Nanobody variants against a putative acetyltransferase

The starting design is a nanobody that sits across strands, helices and connecting loops of a putative acetyltransferase from Alphaproteobacteria, using all three CDRs and part of its framework. Every structure here is modelled, and every effect on binding is predicted from those models rather than measured.

Target sequence: MSAQALPAPALRPFLPADVPELAGIFRESIAELTGEDYSEAQQEAWMMLADDEQAFGAMLAGMLTIVATIGGMPVGFAALKGADHIDMIYVHPEFARRGVGSALCDALEKLAGARAAKRLTTDASDTARPFFERRGYLAQHRNTVMRGEEWLGSTRMEKALPAAGEGPAS

Starting design: QVQLVESGGGLVQAGGSLRLSCAASGFTSDDYWIAWFRRAPGKEREFVAAIIILEGFLFYTDSVKGRFTISRDHAKNTVSLQMNSLRPEDTAVYYCATQEIGKFKIYWGQGTRVTVSA

Backbone model:
């Protein structure tokens, strides 16, 4: 095995003190990873969600938000809305394609299952759609949302989950 | 208001065990997490383990996986951290912390000291 392996990310619950770093991850992820799929104006409109850090933090605190860390430093986060919807999943560009997104999504799938969800949904950006496809999410329909004066396209995707709270499968 | 009281710290030799407890009260809902953090001398607090109470979902930092177990005693309204196979690098003040989902405030306990001698 290569000696070049990155330390595995540790997961923990969101803390309010994380908000500045998570807002940074959110903005940097959009700015550096989505330009092939979204115009600069669309990216800026999307990033505006993190401009008011108090509001951004309140939104994260209102969901079940998990932070991925390496050496104690936040490198990604994801949020489960209700029992069954992935509302956010963002990874710092420096740690993209290093398993952080998968670790976060694994945790959300387990959490949704523990909440008795039969399926997990997300509205995947065009950039994130291949990630979710590789994880077995199936496209259901296309959506658009307005942010500021921009329309951003996304795809509603869904993955069936094993029944939670039941005994061993029989 | 939420209140947290830690107990169970002490001095133990490497390879030994300790059990920490966090007595928690004053929550307005069942939707909260309880976590253990630790701070070694001269270092910042670091995450150790957490339980999301409603789901019973557990998190552990990598350095403690397989050695530490976080659990909840429903009858006593406590969350415990069973620490086995202790190492000198586990020496720290251990704090429990909590946050109700949907609220911004975090509550911290006063801390309990764990010293692991070689």
């Amino acid at each position: 095995m290569s000696a070049q392996a990155l330390p595995a990310p540790a997961l923990r619950p969101f803390l309010p003190a994380d908000v500045p770093e998570l807002a940074g991850i959110f903005r940097e992820s959009i700015a550096e990873l989505t330009g092939e799929d979204y115009s600069e104006a669309q990216q800026e409109a999307w990033m505006m969600l993190a401009d008011d850090e108090q509001a951004f933090g309140a939104m994260l605190a209102g969901m079940l938000t998990i932070v991925a860390t390496i050496g104690g430093m936040p490198v990604g986060f994801a949020a489960l809305k209700g029992a069954d919807h992935i509302d956010m999943i963002y990874v710092h560009p420096e740690f993209a394609r290093r398993g952080v997104g998968s670790a976060l999504c694994d945790a959300l799938e387990k959490l949704a299952g523990a909440r008795a969800a039969k399926r997990l949904t997300t509205d995947a950006s065009d950039t994130a759609r291949p990630f979710f496809e590789r994880r077995g999410y199936l496209a259901q329909h296309r959506n658009t949302v307005m942010r500021g004066e921009e329309w951003l396209g996304s795809t509603r995707m869904e993955k069936a989950l094993p029944a939670a709270g039941e005994g061993p499968a029989s | 208001q939420v209140q947290l009281v830690e107990s169970g710290g002490g001095l133990v030799q490497a390879g030994g065990s300790l059990r920490l407890s966090c007595a928690a009260s004053g929550f307005t809902s069942d939707d909260y997490w309880i976590a253990w953090f630790r701070r070694a001398p001269g270092k910042e607090r670091e995450f150790v383990a957490a339980i999301i109470i409603l789901e019973g979902f557990l998190f552990y930092t990598d350095s403690v996986k397989g050695r530490f177990t976080i659990s909840r005693d429903h009858a006593k309204n406590t969350v415990s951290l069973q620490m086995n196979s202790l190492r000198p690098e586990d020496t720290a003040v251990y704090y429990c912390a909590t946050q109700e989902i949907g609220k911004f405030k975090i509550y911290w306990g006063q801390g309990t000291r764990v010293t692991v001698s070689a």

Numbering is sequential along each chain, not by an antibody scheme, and residues are the binder's unless marked as the target's. Trp33, Phe37, Phe47, Ala50 and Phe59 gather around the target's stretch from Leu11 to Leu15. Ile52 meets target Leu64 and Leu111, Phe57 lies along the helix bearing the latter, and Asp31 and Glu55 form salt bridges with target Arg115. In CDR3, Ile101 touches target Leu64, Phe104 and Ile106 meet target Pro16, and Gly102 makes a backbone-to-backbone hydrogen bond with target Ala61.

The first round puts valine in place of Trp33 and asparagine in place of Phe57. Predicted affinity is far lower than that of the start, which remains the working design. The tryptophan covers target Pro13 and Leu15, and the phenylalanine rests on target Ala107, Lys110 and Leu111. Both edits remove nonpolar surface, but the variant cannot be placed reliably on the target, so its new contacts are unknown.

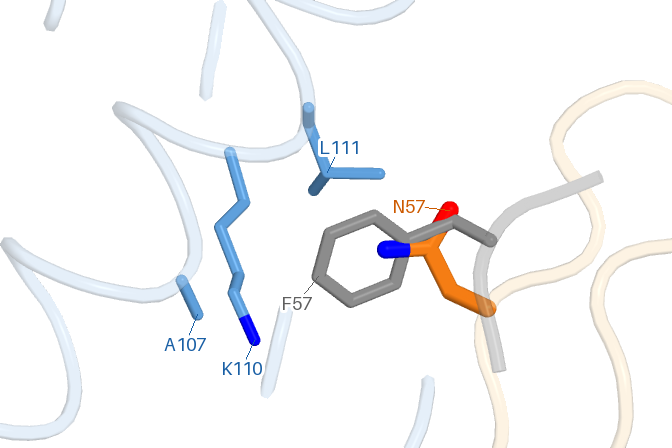
Asparagine in place of Phe57 beside target Ala107, Lys110 and Leu111, with the old side chain gray, the new one orange and target residues blue. Each close-up shows one of several predicted models, with close polar atoms joined by dashes; the description keeps to bonds found in a majority of the models.

With lysine in place of Asp31 and glutamine in place of Trp33, both in CDR1, modelled binding regresses sharply, and neither edit is kept. The salt bridge to target Arg115 disappears, as expected when like charges replace opposite ones, and the lysine finds no lasting partner. Glutamine still reaches target Pro13 but lets go of target Leu15.

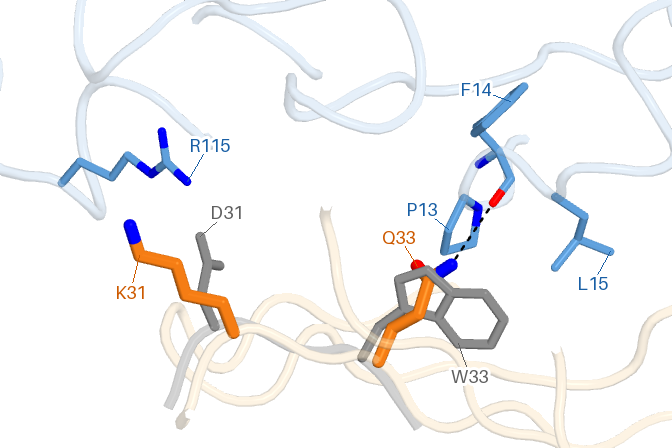
Lysine in place of Asp31 and glutamine in place of Trp33, with target Pro13, Leu15 and Arg115.

The next round has lysine in place of Gln99 and leucine in place of Ile106, both in CDR3. The predicted outcome is an improvement, and this becomes the working design. Where glutamine only grazes target Phe14, Pro16 and Ala61, lysine lies against them and hydrogen-bonds to that alanine's backbone. Leucine keeps the contacts with target Leu15 and Pro16. Lysine's long stem and donor tip plausibly suit this site, though the edits are not tested separately.

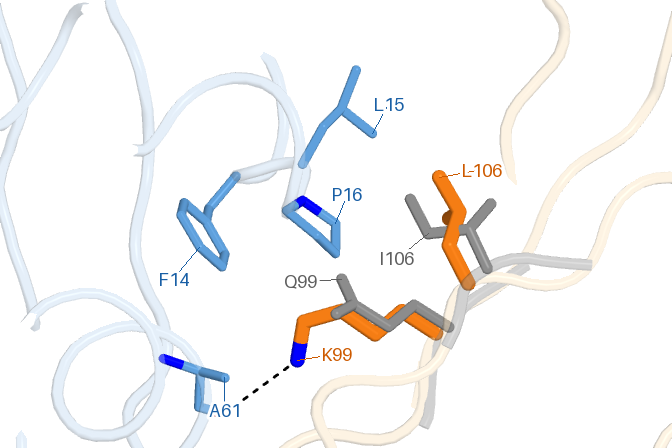
Lysine in place of Gln99 and leucine in place of Ile106, with target Phe14, Leu15, Pro16 and Ala61.

Taken together, tryptophan in place of Phe59 and arginine in place of Lys99 appear about neutral for predicted binding, so the working design stands. The larger CDR2 ring keeps target Leu11, Arg12, Pro13 and Ile66 and adds target Leu111, while arginine reproduces lysine's contacts. The extra contact brings no evident benefit.

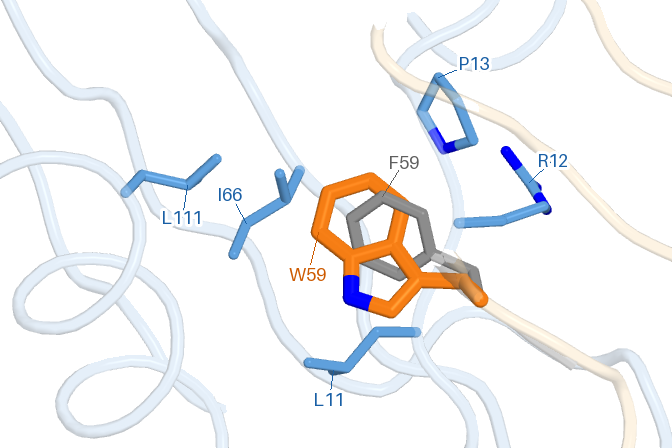
Tryptophan in place of Phe59, with target Leu11, Arg12, Pro13, Ile66 and Leu111.

With arginine in place of Lys99 and glutamate in place of Lys103, computed affinity is higher, and both edits carry forward. Arginine holds the same target residues and backbone hydrogen bond as lysine, and position 103 only brushes target Ala61 before and after. The contacts do not explain the gain, although reversing a charge on CDR3 could act at longer range.

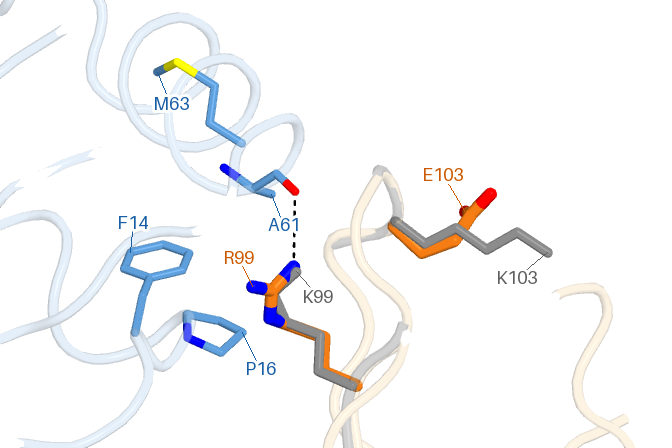
Arginine in place of Lys99 and glutamate in place of Lys103, with target Phe14, Pro16 and Ala61.

Valine in place of Arg99 and valine in place of Phe104 give a large predicted regression from the working design. At 99, only contact with target Pro16 survives, without the hydrogen bond. At 104, a ring resting on target Pro16, Val19 and Gly57 gives way to a side chain that hardly reaches the surface. Leu106 also loses target Leu15. Short, branched residues seem unable to span these gaps.

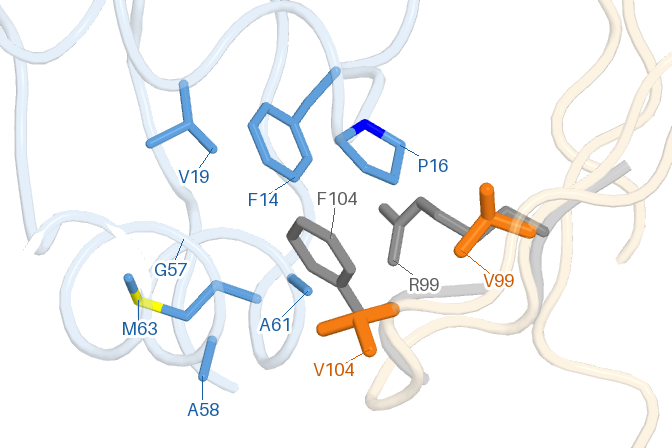
Valines in place of Arg99 and Phe104, with target Phe14, Pro16, Val19, Gly57 and Ala61.

For lysine in place of Arg99 and serine in place of Phe104, the modelled outcome is a loss, and the pair is dropped. Lysine retains target Pro16 and the hydrogen bond to target Ala61 but leaves target Phe14, while the small, polar serine makes only glancing contact. The surviving hydrogen bond may be why this costs less than the valines do.

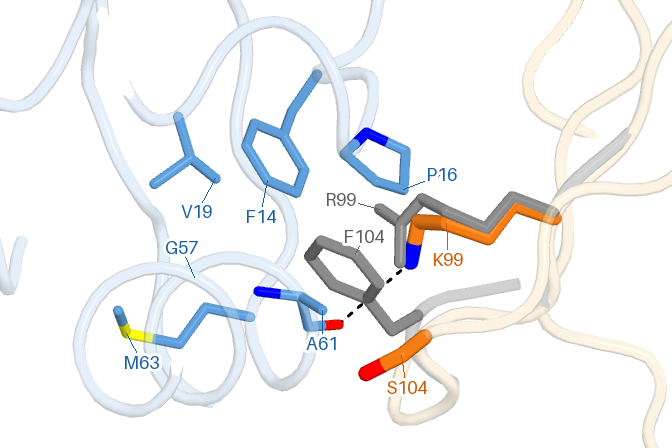
Lysine in place of Arg99 and serine in place of Phe104, with target Phe14, Pro16, Val19 and Ala61.

Together, tryptophan in place of Phe57 and threonine in place of Ile101 are predicted to disfavor binding strongly, and are set aside. Tryptophan meets the same helix residues as phenylalanine, and threonine keeps target Met63 while adding target Gly62. Nothing in these contacts accounts for the drop. Extra bulk at 57 or a hydroxyl in nonpolar surroundings at 101 might be responsible.

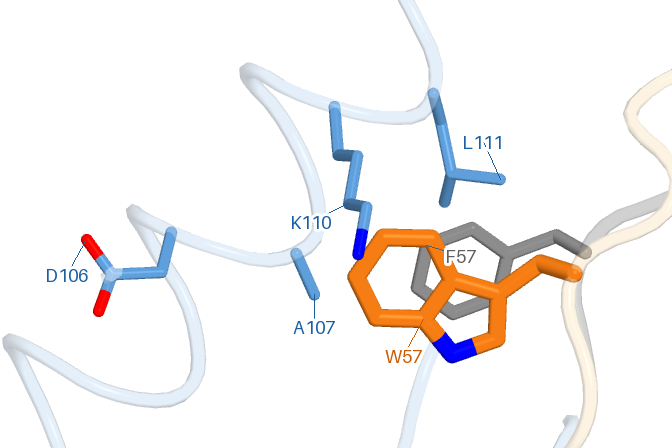
Tryptophan in place of Phe57, with target Asp106, Ala107, Lys110 and Leu111.

Another round puts glutamine in place of Arg99 and arginine in place of Phe104. Expected affinity is far lower than the working design's. Glutamine loses the hydrogen bond and merely skims target Phe14 and Ala61. The new arginine meets target Ala58 instead of the ring's patch at target Pro16, Val19 and Gly57, a largely nonpolar surface that probably suits a charge poorly.

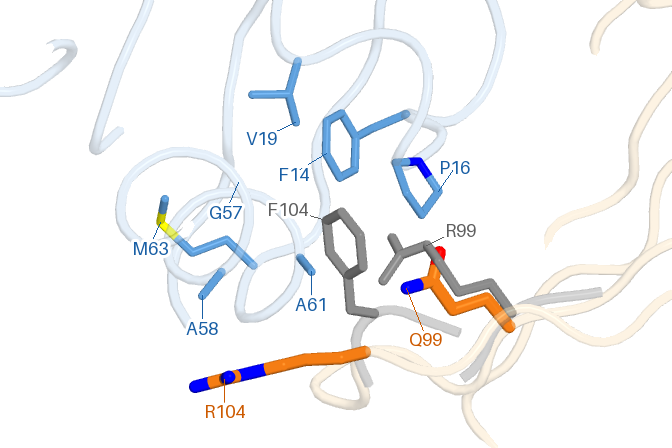
Glutamine in place of Arg99 and arginine in place of Phe104, with target Phe14, Pro16, Val19, Ala58 and Ala61.

Threonine in place of Arg99 and proline in place of Ile101 bring a steep regression in computed binding, and neither stays. Threonine has no stable contact, and proline trades target Met63 for a faint touch on target Ala61. Leu106 loses target Leu15, and Asp31 its salt bridge to target Arg115. Such distant losses suggest a shifted pose, perhaps because CDR3 is both stiffened and deprived of an anchor.

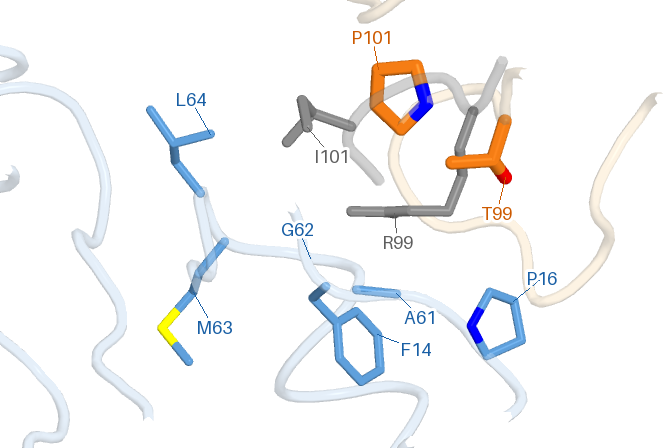
Threonine in place of Arg99 and proline in place of Ile101, with target Phe14, Pro16, Ala61 and Met63.

The predicted outcome of glutamine in place of Arg99 and leucine in place of Phe104 is a loss, leaving the working design unchanged. Glutamine touches target Pro16 without the hydrogen bond, and leucine settles on target Ala58 and Ala61, away from the ring's patch. The earlier variant with glutamine at 99 and arginine at 104 differs only at 104 and fares worse, so leucine appears the better tolerated there, presumably because it is nonpolar.

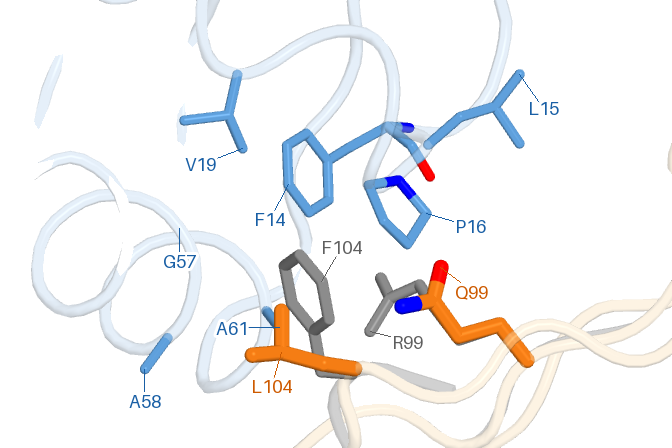
Glutamine in place of Arg99 and leucine in place of Phe104, with target Pro16, Val19, Ala58 and Ala61.

Taken as a pair, phenylalanine in place of Trp33 and phenylalanine in place of Ile52 appear to favor modelled binding, and both join the working design. Phe33 still covers target Pro13 and Leu15. In CDR2, Phe52 keeps target Leu64 and Leu111 and extends to target Pro13 and Ile66. Elsewhere, Arg99 gains a hydrogen bond to the backbone of target Phe14, and Ile101 meets target Leu64. The smaller ring at 33 may make room for a fuller hydrophobic fit at 52, but neither edit can be credited alone.

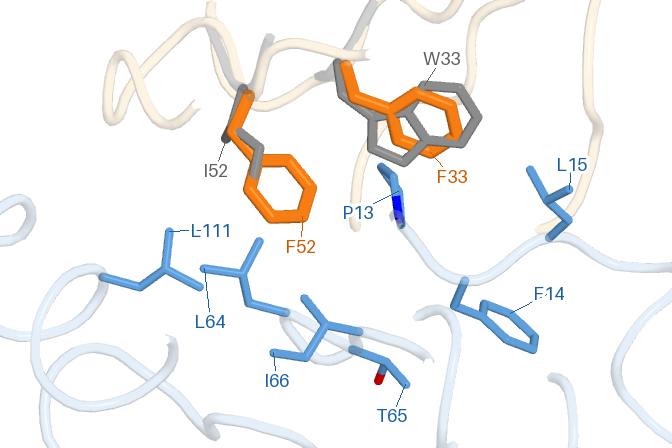
Phenylalanines in place of Trp33 and Ile52, with target Pro13, Leu15, Leu64, Ile66 and Leu111.

With isoleucine in place of Phe33 and valine in place of Ile101, predicted affinity is lower, and the edits are not retained. Isoleucine reaches target Pro13 but not target Leu15, valine only grazes target Leu64 and its neighbors, and Arg99 loses its bond to target Phe14. Both replacements are hydrophobic, which points to size and shape as the problem.

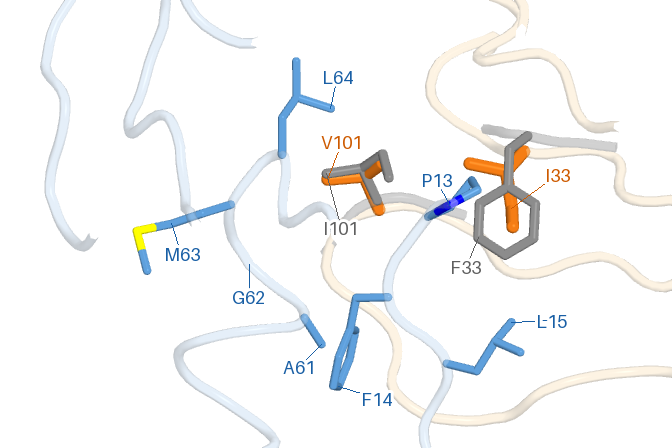
Isoleucine in place of Phe33 and valine in place of Ile101, with target Pro13, Phe14, Leu15 and Leu64.

Isoleucine in place of Phe57 and glycine in place of Phe59 bring essentially no predicted change from the working design, which stays. The rings' contacts dwindle to light touches on target Lys110 and Leu11, respectively, and Phe47 loses target Pro13. However, Leu58 now lies against target Leu11 and Arg12, and Glu55 against target Leu64. CDR2 seems to resettle in a way that offsets the missing rings.

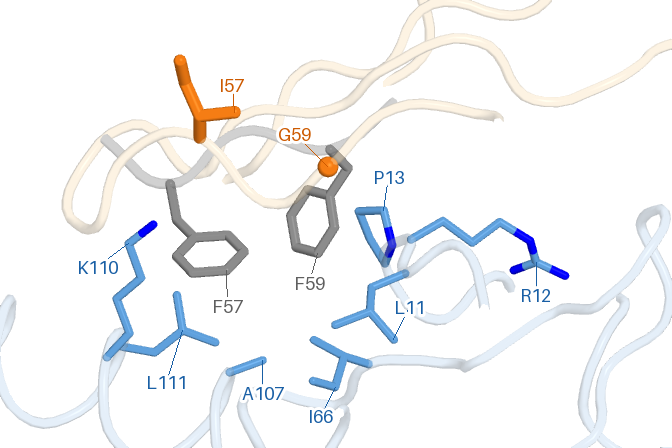
Isoleucine in place of Phe57 and glycine in place of Phe59, with target Leu11, Arg12, Pro13, Lys110 and Leu111.

For leucine in place of Phe57 and proline in place of Ile101, the computed outcome is a large loss, and the pair is discarded. Leucine keeps target Lys110 and Leu111 but not target Ala107, while proline leaves target Leu64 and holds nothing steadily. Phe33 also loses target Leu15, Phe59 loses target Pro13, and Arg99 its bond to target Phe14. As in the other proline variant, the disruption spreads, suggesting a distorted CDR3 without isolating the cause.

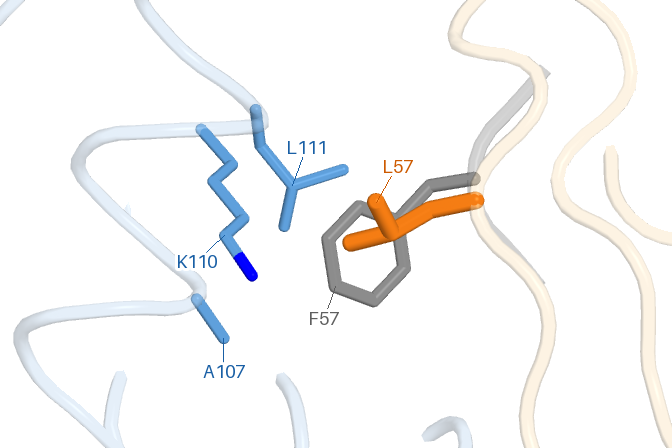
Leucine in place of Phe57, with target Ala107, Lys110 and Leu111.

The best design overall carries Phe33, Phe52, Arg99, Glu103 and Leu106. It is predicted to bind far better than the start, through a confidently modelled interface.

Final design: QVQLVESGGGLVQAGGSLRLSCAASGFTSDDYFIAWFRRAPGKEREFVAAIFILEGFLFYTDSVKGRFTISRDHAKNTVSLQMNSLRPEDTAVYYCATREIGEFKLYWGQGTRVTVSA

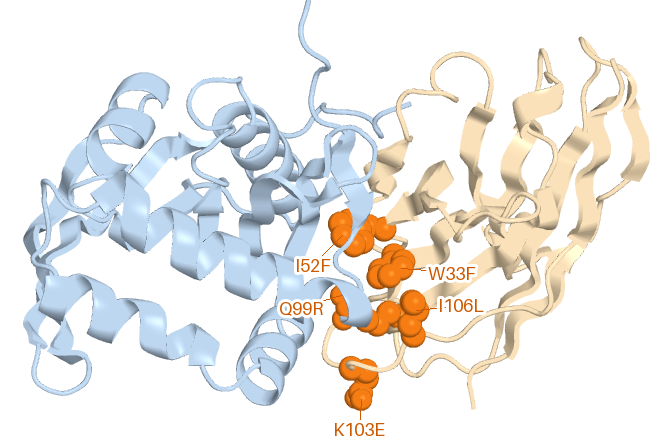
The whole final complex, with the target pale blue, the binder pale orange and side chains that differ from the start as orange spheres.

The predictions favor a binder that covers the target's nonpolar surface and hydrogen-bonds to the backbone beside it, though paired edits make each positional preference an inference. They favor an aromatic ring at 33 spanning target Pro13 and Leu15, best as phenylalanine alongside another at 52 that reaches target Leu64, Ile66 and Leu111. In CDR3 they favor a long donor, arginine or lysine, at 99 for the backbone of target Ala61, isoleucine at 101, phenylalanine at 104 over target Pro16 and Val19, and an aliphatic residue at 106. Glutamate at 103 accompanies a gain with no clear contact role. Acidic residues at 31 and 55 pair with target Arg115, while the rings at 57 and 59 appear replaceable when neighbors compensate. The predictions argue against small or polar residues at 33 and 104, shorter side chains at 99, proline or smaller residues at 101, and positive charge at 31 or 104.